Side-chain changes in a minibinder against gamma-glutamylcyclotransferase

The starting design was a 76-residue minibinder of three helices, set against a largely helical, hydrophobic patch on a gamma-glutamylcyclotransferase from Pseudomonadota. All structures and binding outcomes here came from computation rather than experiment.

Target sequence: MLNVSLPKRQLVSRYRLPRRLRFIWVSIAIRAWPLAQLWYRSWGLRLNGGPEDQVWYFAYGANMHDSAFIERRRMRPTEWRVGRLSGYRLRFNLNGIPRGRAAPANIEKDTGSEVWGVIYKITLRELVRLNVTEGVPGPGYQPVELETEDSNGHVVVAVSYVAEGNSKDGKPSLRYINLLRDGAREHALPPHWIAHLEGVDHAD

Starting binder: MSKAFEKFMMNFFSLVKKIMDGSASIEELRKDYENLKKLFRKLAKKHGDEDKVDKFLDELEKVFRKLGRKYKINFL

The predicted pose of the binder on its target:
């Protein structure tokens, strides 16, 4: 394991920060809200309002499962809908290091493809807090704004997490892919998407 | 993420680490803290958020005073 010290310059996003430092940063950003707003502007995003105002979050991975999102992350969505994201495909092309952690799901642009997931209505505070478990700030996931569609075909703009993944897929653990499968069933995602997730090969 | 914002984040984490480690003099911590405030003012101006600077700096001071008490280094 390489000993990584904090860089003095512009490359924080290339280094995996300890969870404790991510937590401190996120806590200050929530407490000093203009920092959170400026942080999101650095990605071209806007946190419209204060910490208690609401936003849609699109989950396509483990956060579709109540045990992950509601129980472990202690999120309290006031609403959820089934969401469809056109022009993206589901991948498992991120490293699952250290060993024993599931390779997390990712999405990437792919014309003609689609990804199904859950869009949750949560507070902006909850959205910013989610960065701790998503490894943000860090080299992987970054928040993005996506145009999803609900089950009635209405456009729902939502924030989600996307990473620049490897060219090759790895395999998620059985436990991890079962979170996606169970979450998809819990929220009644379309049968063809559930079948897609059932077909995903896994590592032990 | 913009390079300017990453510079702010790097300086924030550097200052936090110095407080936690006890690796810097009070004079160095004060200097780093003043620089951190200058970086935020510059970012806020760049984004048209000058009207939010005072509220941010008030909260920032509360956080670093709390960190200083926790790690027994009173530099503010």

Helix 1 of the binder supplied most of the interface, laying F5, F8, M9, F12 and F13 around the target's W25. Helix 2 leaned on target L38, the following loop reached target P34 and R41, and helix 3 covered the target from I28 to L35. Each step below mutated the template, meaning the best binder up to that point.

Step 1 combined F8V in helix 1 with L43I in helix 2. F8 had rested on target W25 and L35, and L43 on target L38. Predicted affinity roughly matched that of the template, which was retained. V8 made no lasting contact and I43 only grazed L38. New contacts, from binder F40 to target L35 and between the backbones of binder S2 and target S42, may have compensated.

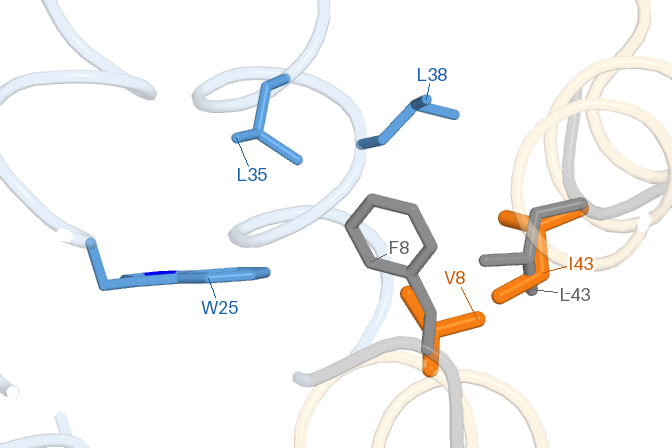
F8V and L43I beside target W25, L35 and L38, with old side chains in gray, new ones in orange and target residues in blue. Each close-up shows one of several predicted models, with close polar atoms joined by dashes; a bond that most other predictions lack is treated as absent in the text.

Step 2 made M9Y in helix 1, where the methionine had touched target V12, W25 and P137. The variant showed reduced predicted binding and was dropped. Tyrosine kept those partners and added target L17, but binder F13 lost target P137. The rigid ring may have crowded a neighbor that flexible methionine had accommodated.

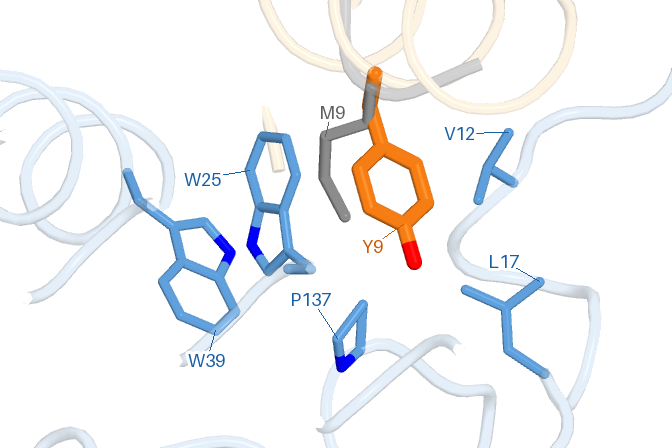
M9Y among target V12, L17, W25, W39 and P137.

Step 3 introduced F5H and F8M in helix 1. Both phenylalanines had contacted target W25 and L35, and F5 also reached L38, W39 and S42. The result was a steep decline in predicted binding, so the template stood. The variant could not be placed reliably on the target. A polar histidine plausibly suited this greasy site poorly, though its effect could not be separated from that of F8M.

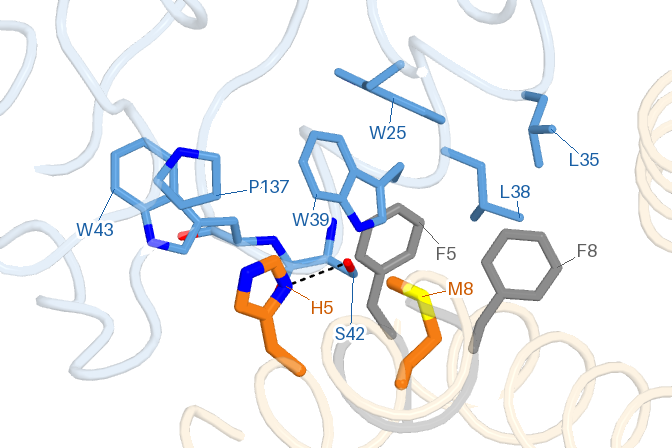
F5H and F8M with target W25, L35, L38, W39 and S42.

Step 4 paired F8W with F56Y in helix 3. F8 had lain against target W25 and L35, and F56 against target A32, P34 and L35. Computed affinity improved, and this variant became the template. Of those partners, W8 kept only W25 and Y56 only P34, while binder F5 lost L35. Elsewhere, binder M1 and M10 reached target W39 and Y15, respectively, and binder S2 formed a backbone hydrogen bond with target S42. These mixed changes did not clearly explain the gain or assign it to either mutation.

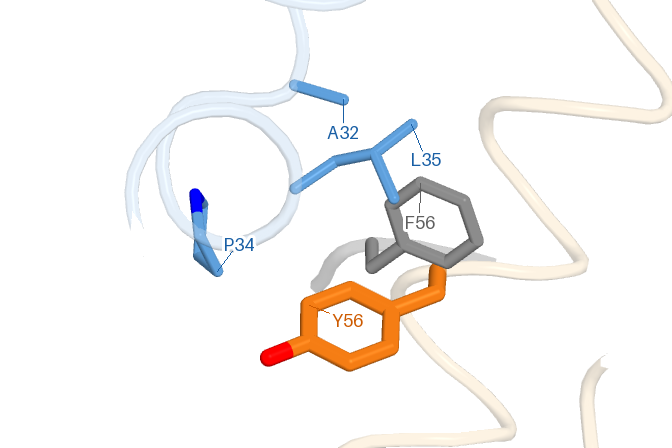
F56Y beside target A32, P34 and L35.

Step 5 made D49F in the loop after helix 2, replacing an aspartate that had formed a salt bridge with target R41. The change was predicted to help binding and was carried forward. F49 settled on target P34, and binder F5 and W8 picked up target L35, although the binder's N-terminus lost some contacts. Exposed salt bridges often contribute little, so covering the proline with an uncharged side chain was probably the better trade.

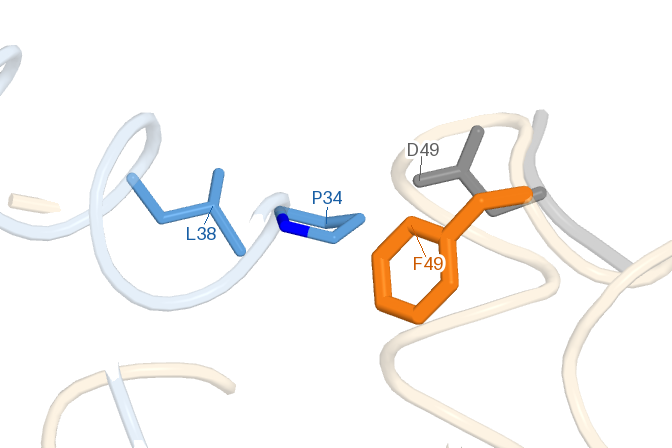
D49F near target P34 and L38, with the two binders overlaid.

Step 6 combined W8F and V16A in helix 1. W8 had touched target W25 and L35, and V16 target L21 and I24. With both mutations, the complex was expected to be more stable, and the template now carried V16A, D49F and F56Y. The restored F8 held the same partners as the tryptophan, A16 only brushed L21, and binder M9 and F13 gained target P137. Smaller side chains may have let the helix seat better, but neither mutation was tested alone.

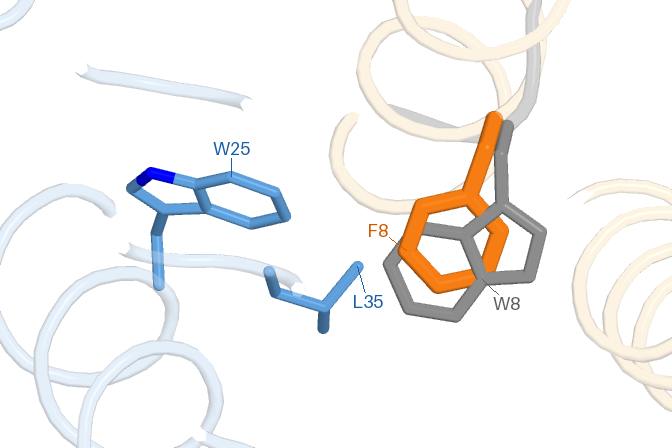
W8F beside target W25 and L35.

Step 7 placed F12Q in helix 1 and L60R in helix 3. F12 had covered target I24, W25 and I28, and L60 had also met I28. Predicted affinity fell far below the template's, and both mutations were discarded. No trustworthy bound arrangement emerged. Burying an amide and a charge around an isoleucine would be costly, and either could have been responsible.

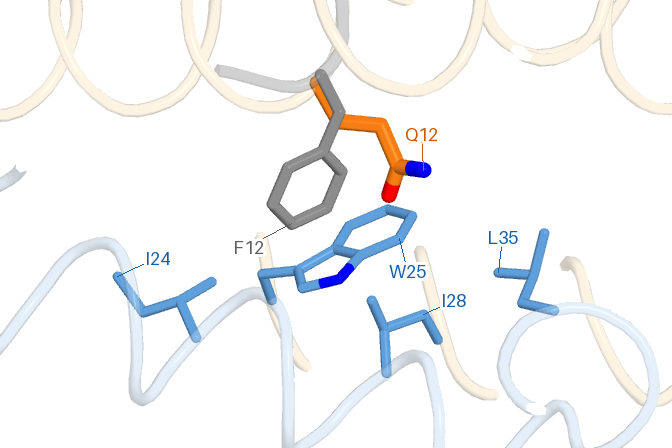
F12Q near target I24, W25, I28 and L35, with the two binders overlaid.

Step 8 brought M20F to helix 1 and Y56W to helix 3. M20 had contacted target R20 and L21, and Y56 target A32 and P34. The variant showed essentially unchanged binding in the prediction, leaving the template in place. Both new rings kept the same partners, while binder F49 gained target L38 and binder K70 left target R20. The extra bulk apparently offered no net benefit.

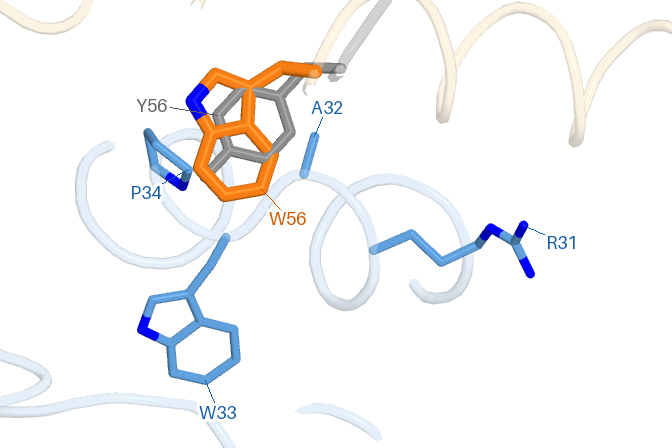
Y56W beside target R31, A32, W33 and P34.

Step 9 introduced Y33F in helix 2 and L57A in helix 3, at binder positions with no persistent target contact. No real shift in predicted binding followed, and neither was adopted. The new residues also stayed clear of the target, which probably explained the indifference.

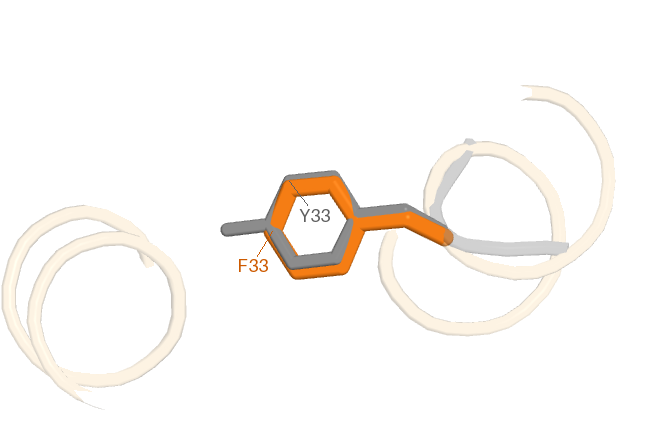
Y33F, with no target residue near enough to be drawn.

Step 10 joined F49Q in the loop to L67F in helix 3. F49 had rested on target P34, and L67 on target I24. Computed affinity was about maintained, and the template stayed. Each replacement kept its partner, while binder V63 gained target I24 and R31 and binder M20 lost target R20. Position 49 therefore seemed not to require a ring, unless L67F masked a loss.

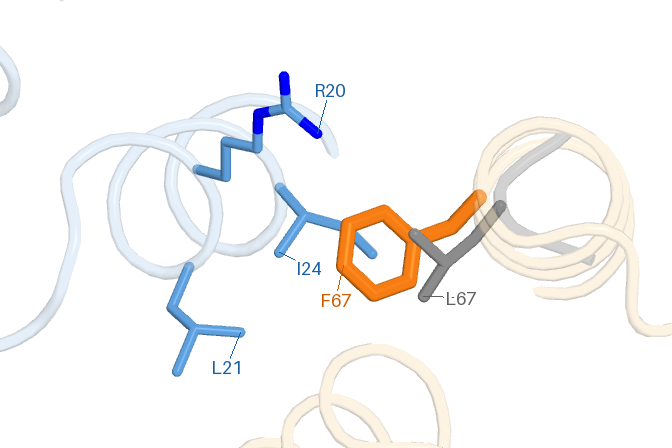
L67F near target R20, L21 and I24.

Step 11 made L67E alone, changing the same leucine beside target I24. The mutation was roughly neutral for predicted binding and was not kept. Glutamate still touched I24 and formed a salt bridge with target R20, but binder Y71 lost its hydrogen bond to that arginine. One polar interaction seemingly just replaced another.

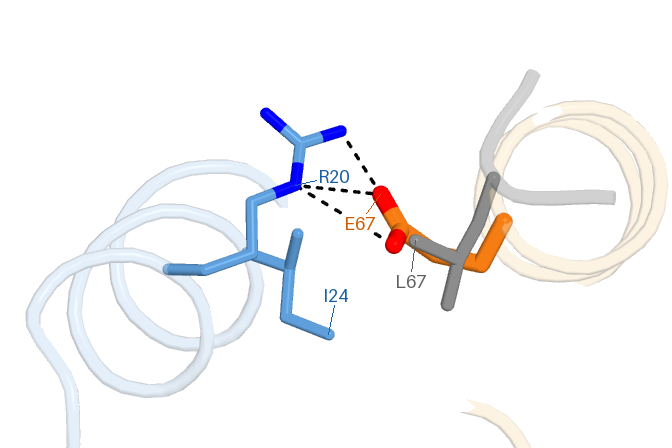
L67E with target R20 and I24.

Step 12 made F40M in helix 2, where the phenylalanine had met target L35. With this mutation, the modelled complex was about as stable as before, so the template was unchanged. Methionine also reached L35, suggesting that a flexible hydrophobic chain could do the ring's job.

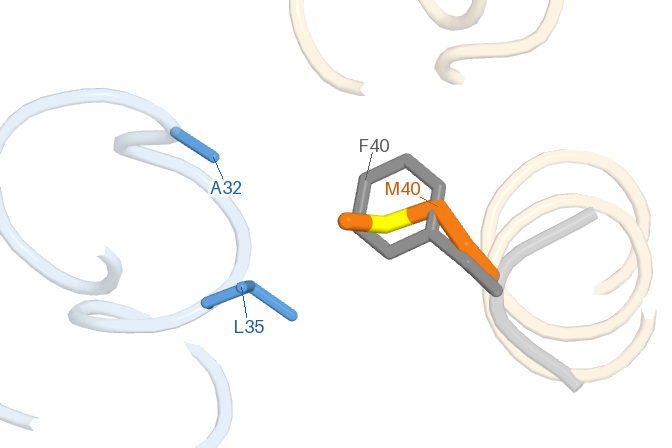
F40M near target A32 and L35.

Step 13 combined F8M in helix 1 with F49R in the loop. F8 had touched target W25 and L35, and F49 target P34. Predicted affinity decreased sharply relative to the template, and the pair was rejected. M8 kept only W25, R49 stayed on P34, and binder L60 lost target I28. Looser hydrophobic packing, a positive charge in the neighborhood of target R41, or both might have mattered. Lost contact at position 8 was an incomplete explanation, since valine had been tolerated there in step 1.

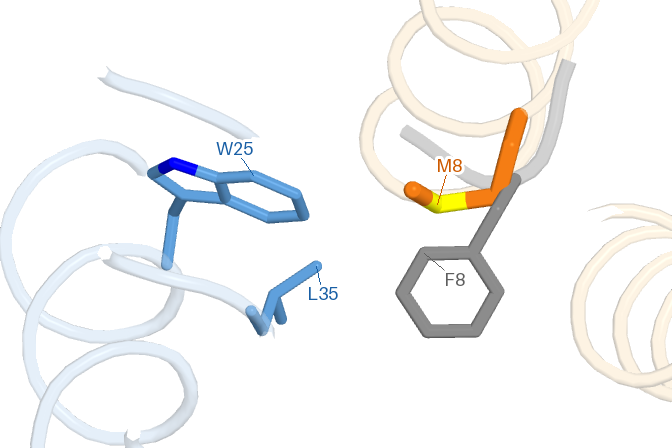
F8M beside target W25 and L35.

Step 14 paired F49Y with K70T in helix 3. F49 had covered target P34, and K70 had lain against the similarly charged target R20. The variant showed much the same predicted binding and was set aside. Y49 kept P34, while T70 had no regular target partner. Any relief from repulsion may have been offset by the lost packing.

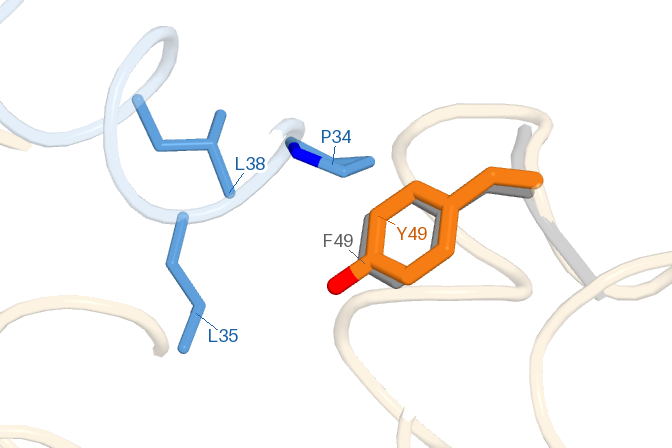
F49Y near target P34, L35 and L38.

Step 15 introduced M1T at the binder's N-terminus, where methionine had touched target Q10 and S42. This brought no appreciable shift in computed binding, and the template remained. Threonine kept only S42, so the contact with Q10 was probably worth little.

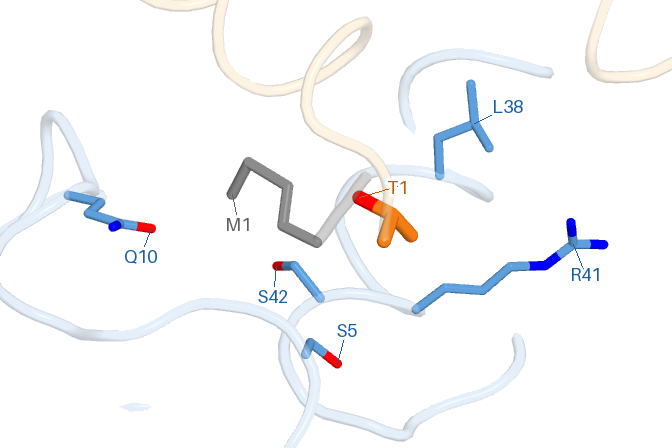
M1T with target S5, Q10, L38, R41 and S42.

Step 16 made E59Q in helix 3, where glutamate had lain along target R31 and formed a salt bridge with it. Predicted affinity held about level, and the template was kept. Glutamine preserved the packing without the charge pair, and binder V63 also reached R31. The salt bridge appeared dispensable.

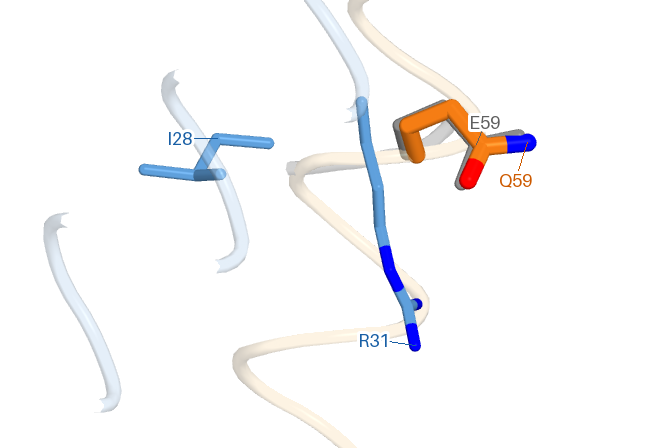
E59Q beside target I28 and R31.

The best design overall was the template from step 6, which differed from the start by V16A, D49F and F56Y. It ranked far above the starting design in predicted binding, and its interface was modelled with confidence.

Final binder: MSKAFEKFMMNFFSLAKKIMDGSASIEELRKDYENLKKLFRKLAKKHGFEDKVDKYLDELEKVFRKLGRKYKINFL

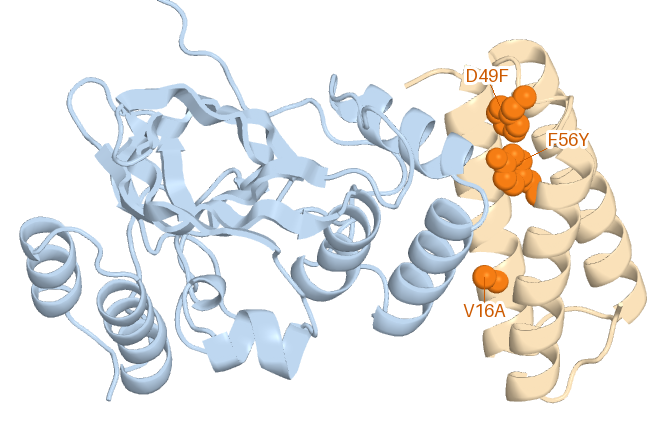
The whole final complex, with the target in pale blue, the binder in pale orange and side chains that differ from the start as orange spheres.

Against this target, the predictions favored a hydrophobic face on helix 1, with binder F5, F8, M9, F12 and F13 surrounding target W25, supported by binder L60 on target I28. Methionine was preferred to tyrosine at position 9, and phenylalanine at 8 with alanine at 16 was preferred to tryptophan with valine. Over target P34, the favored arrangement was an uncharged residue at binder position 49 (phenylalanine, with tyrosine or glutamine tolerated in paired mutations) and an aromatic one at 56, such as tyrosine or tryptophan. Binder positions 1, 40, 59 and 67 accepted substitutions, and salt bridges at the rim gave no evident advantage. The combinations to avoid were those that put polar or charged residues on the central hydrophobic patch or at position 49: F5H with F8M, F12Q with L60R, and F49R with F8M each brought a large loss of predicted binding.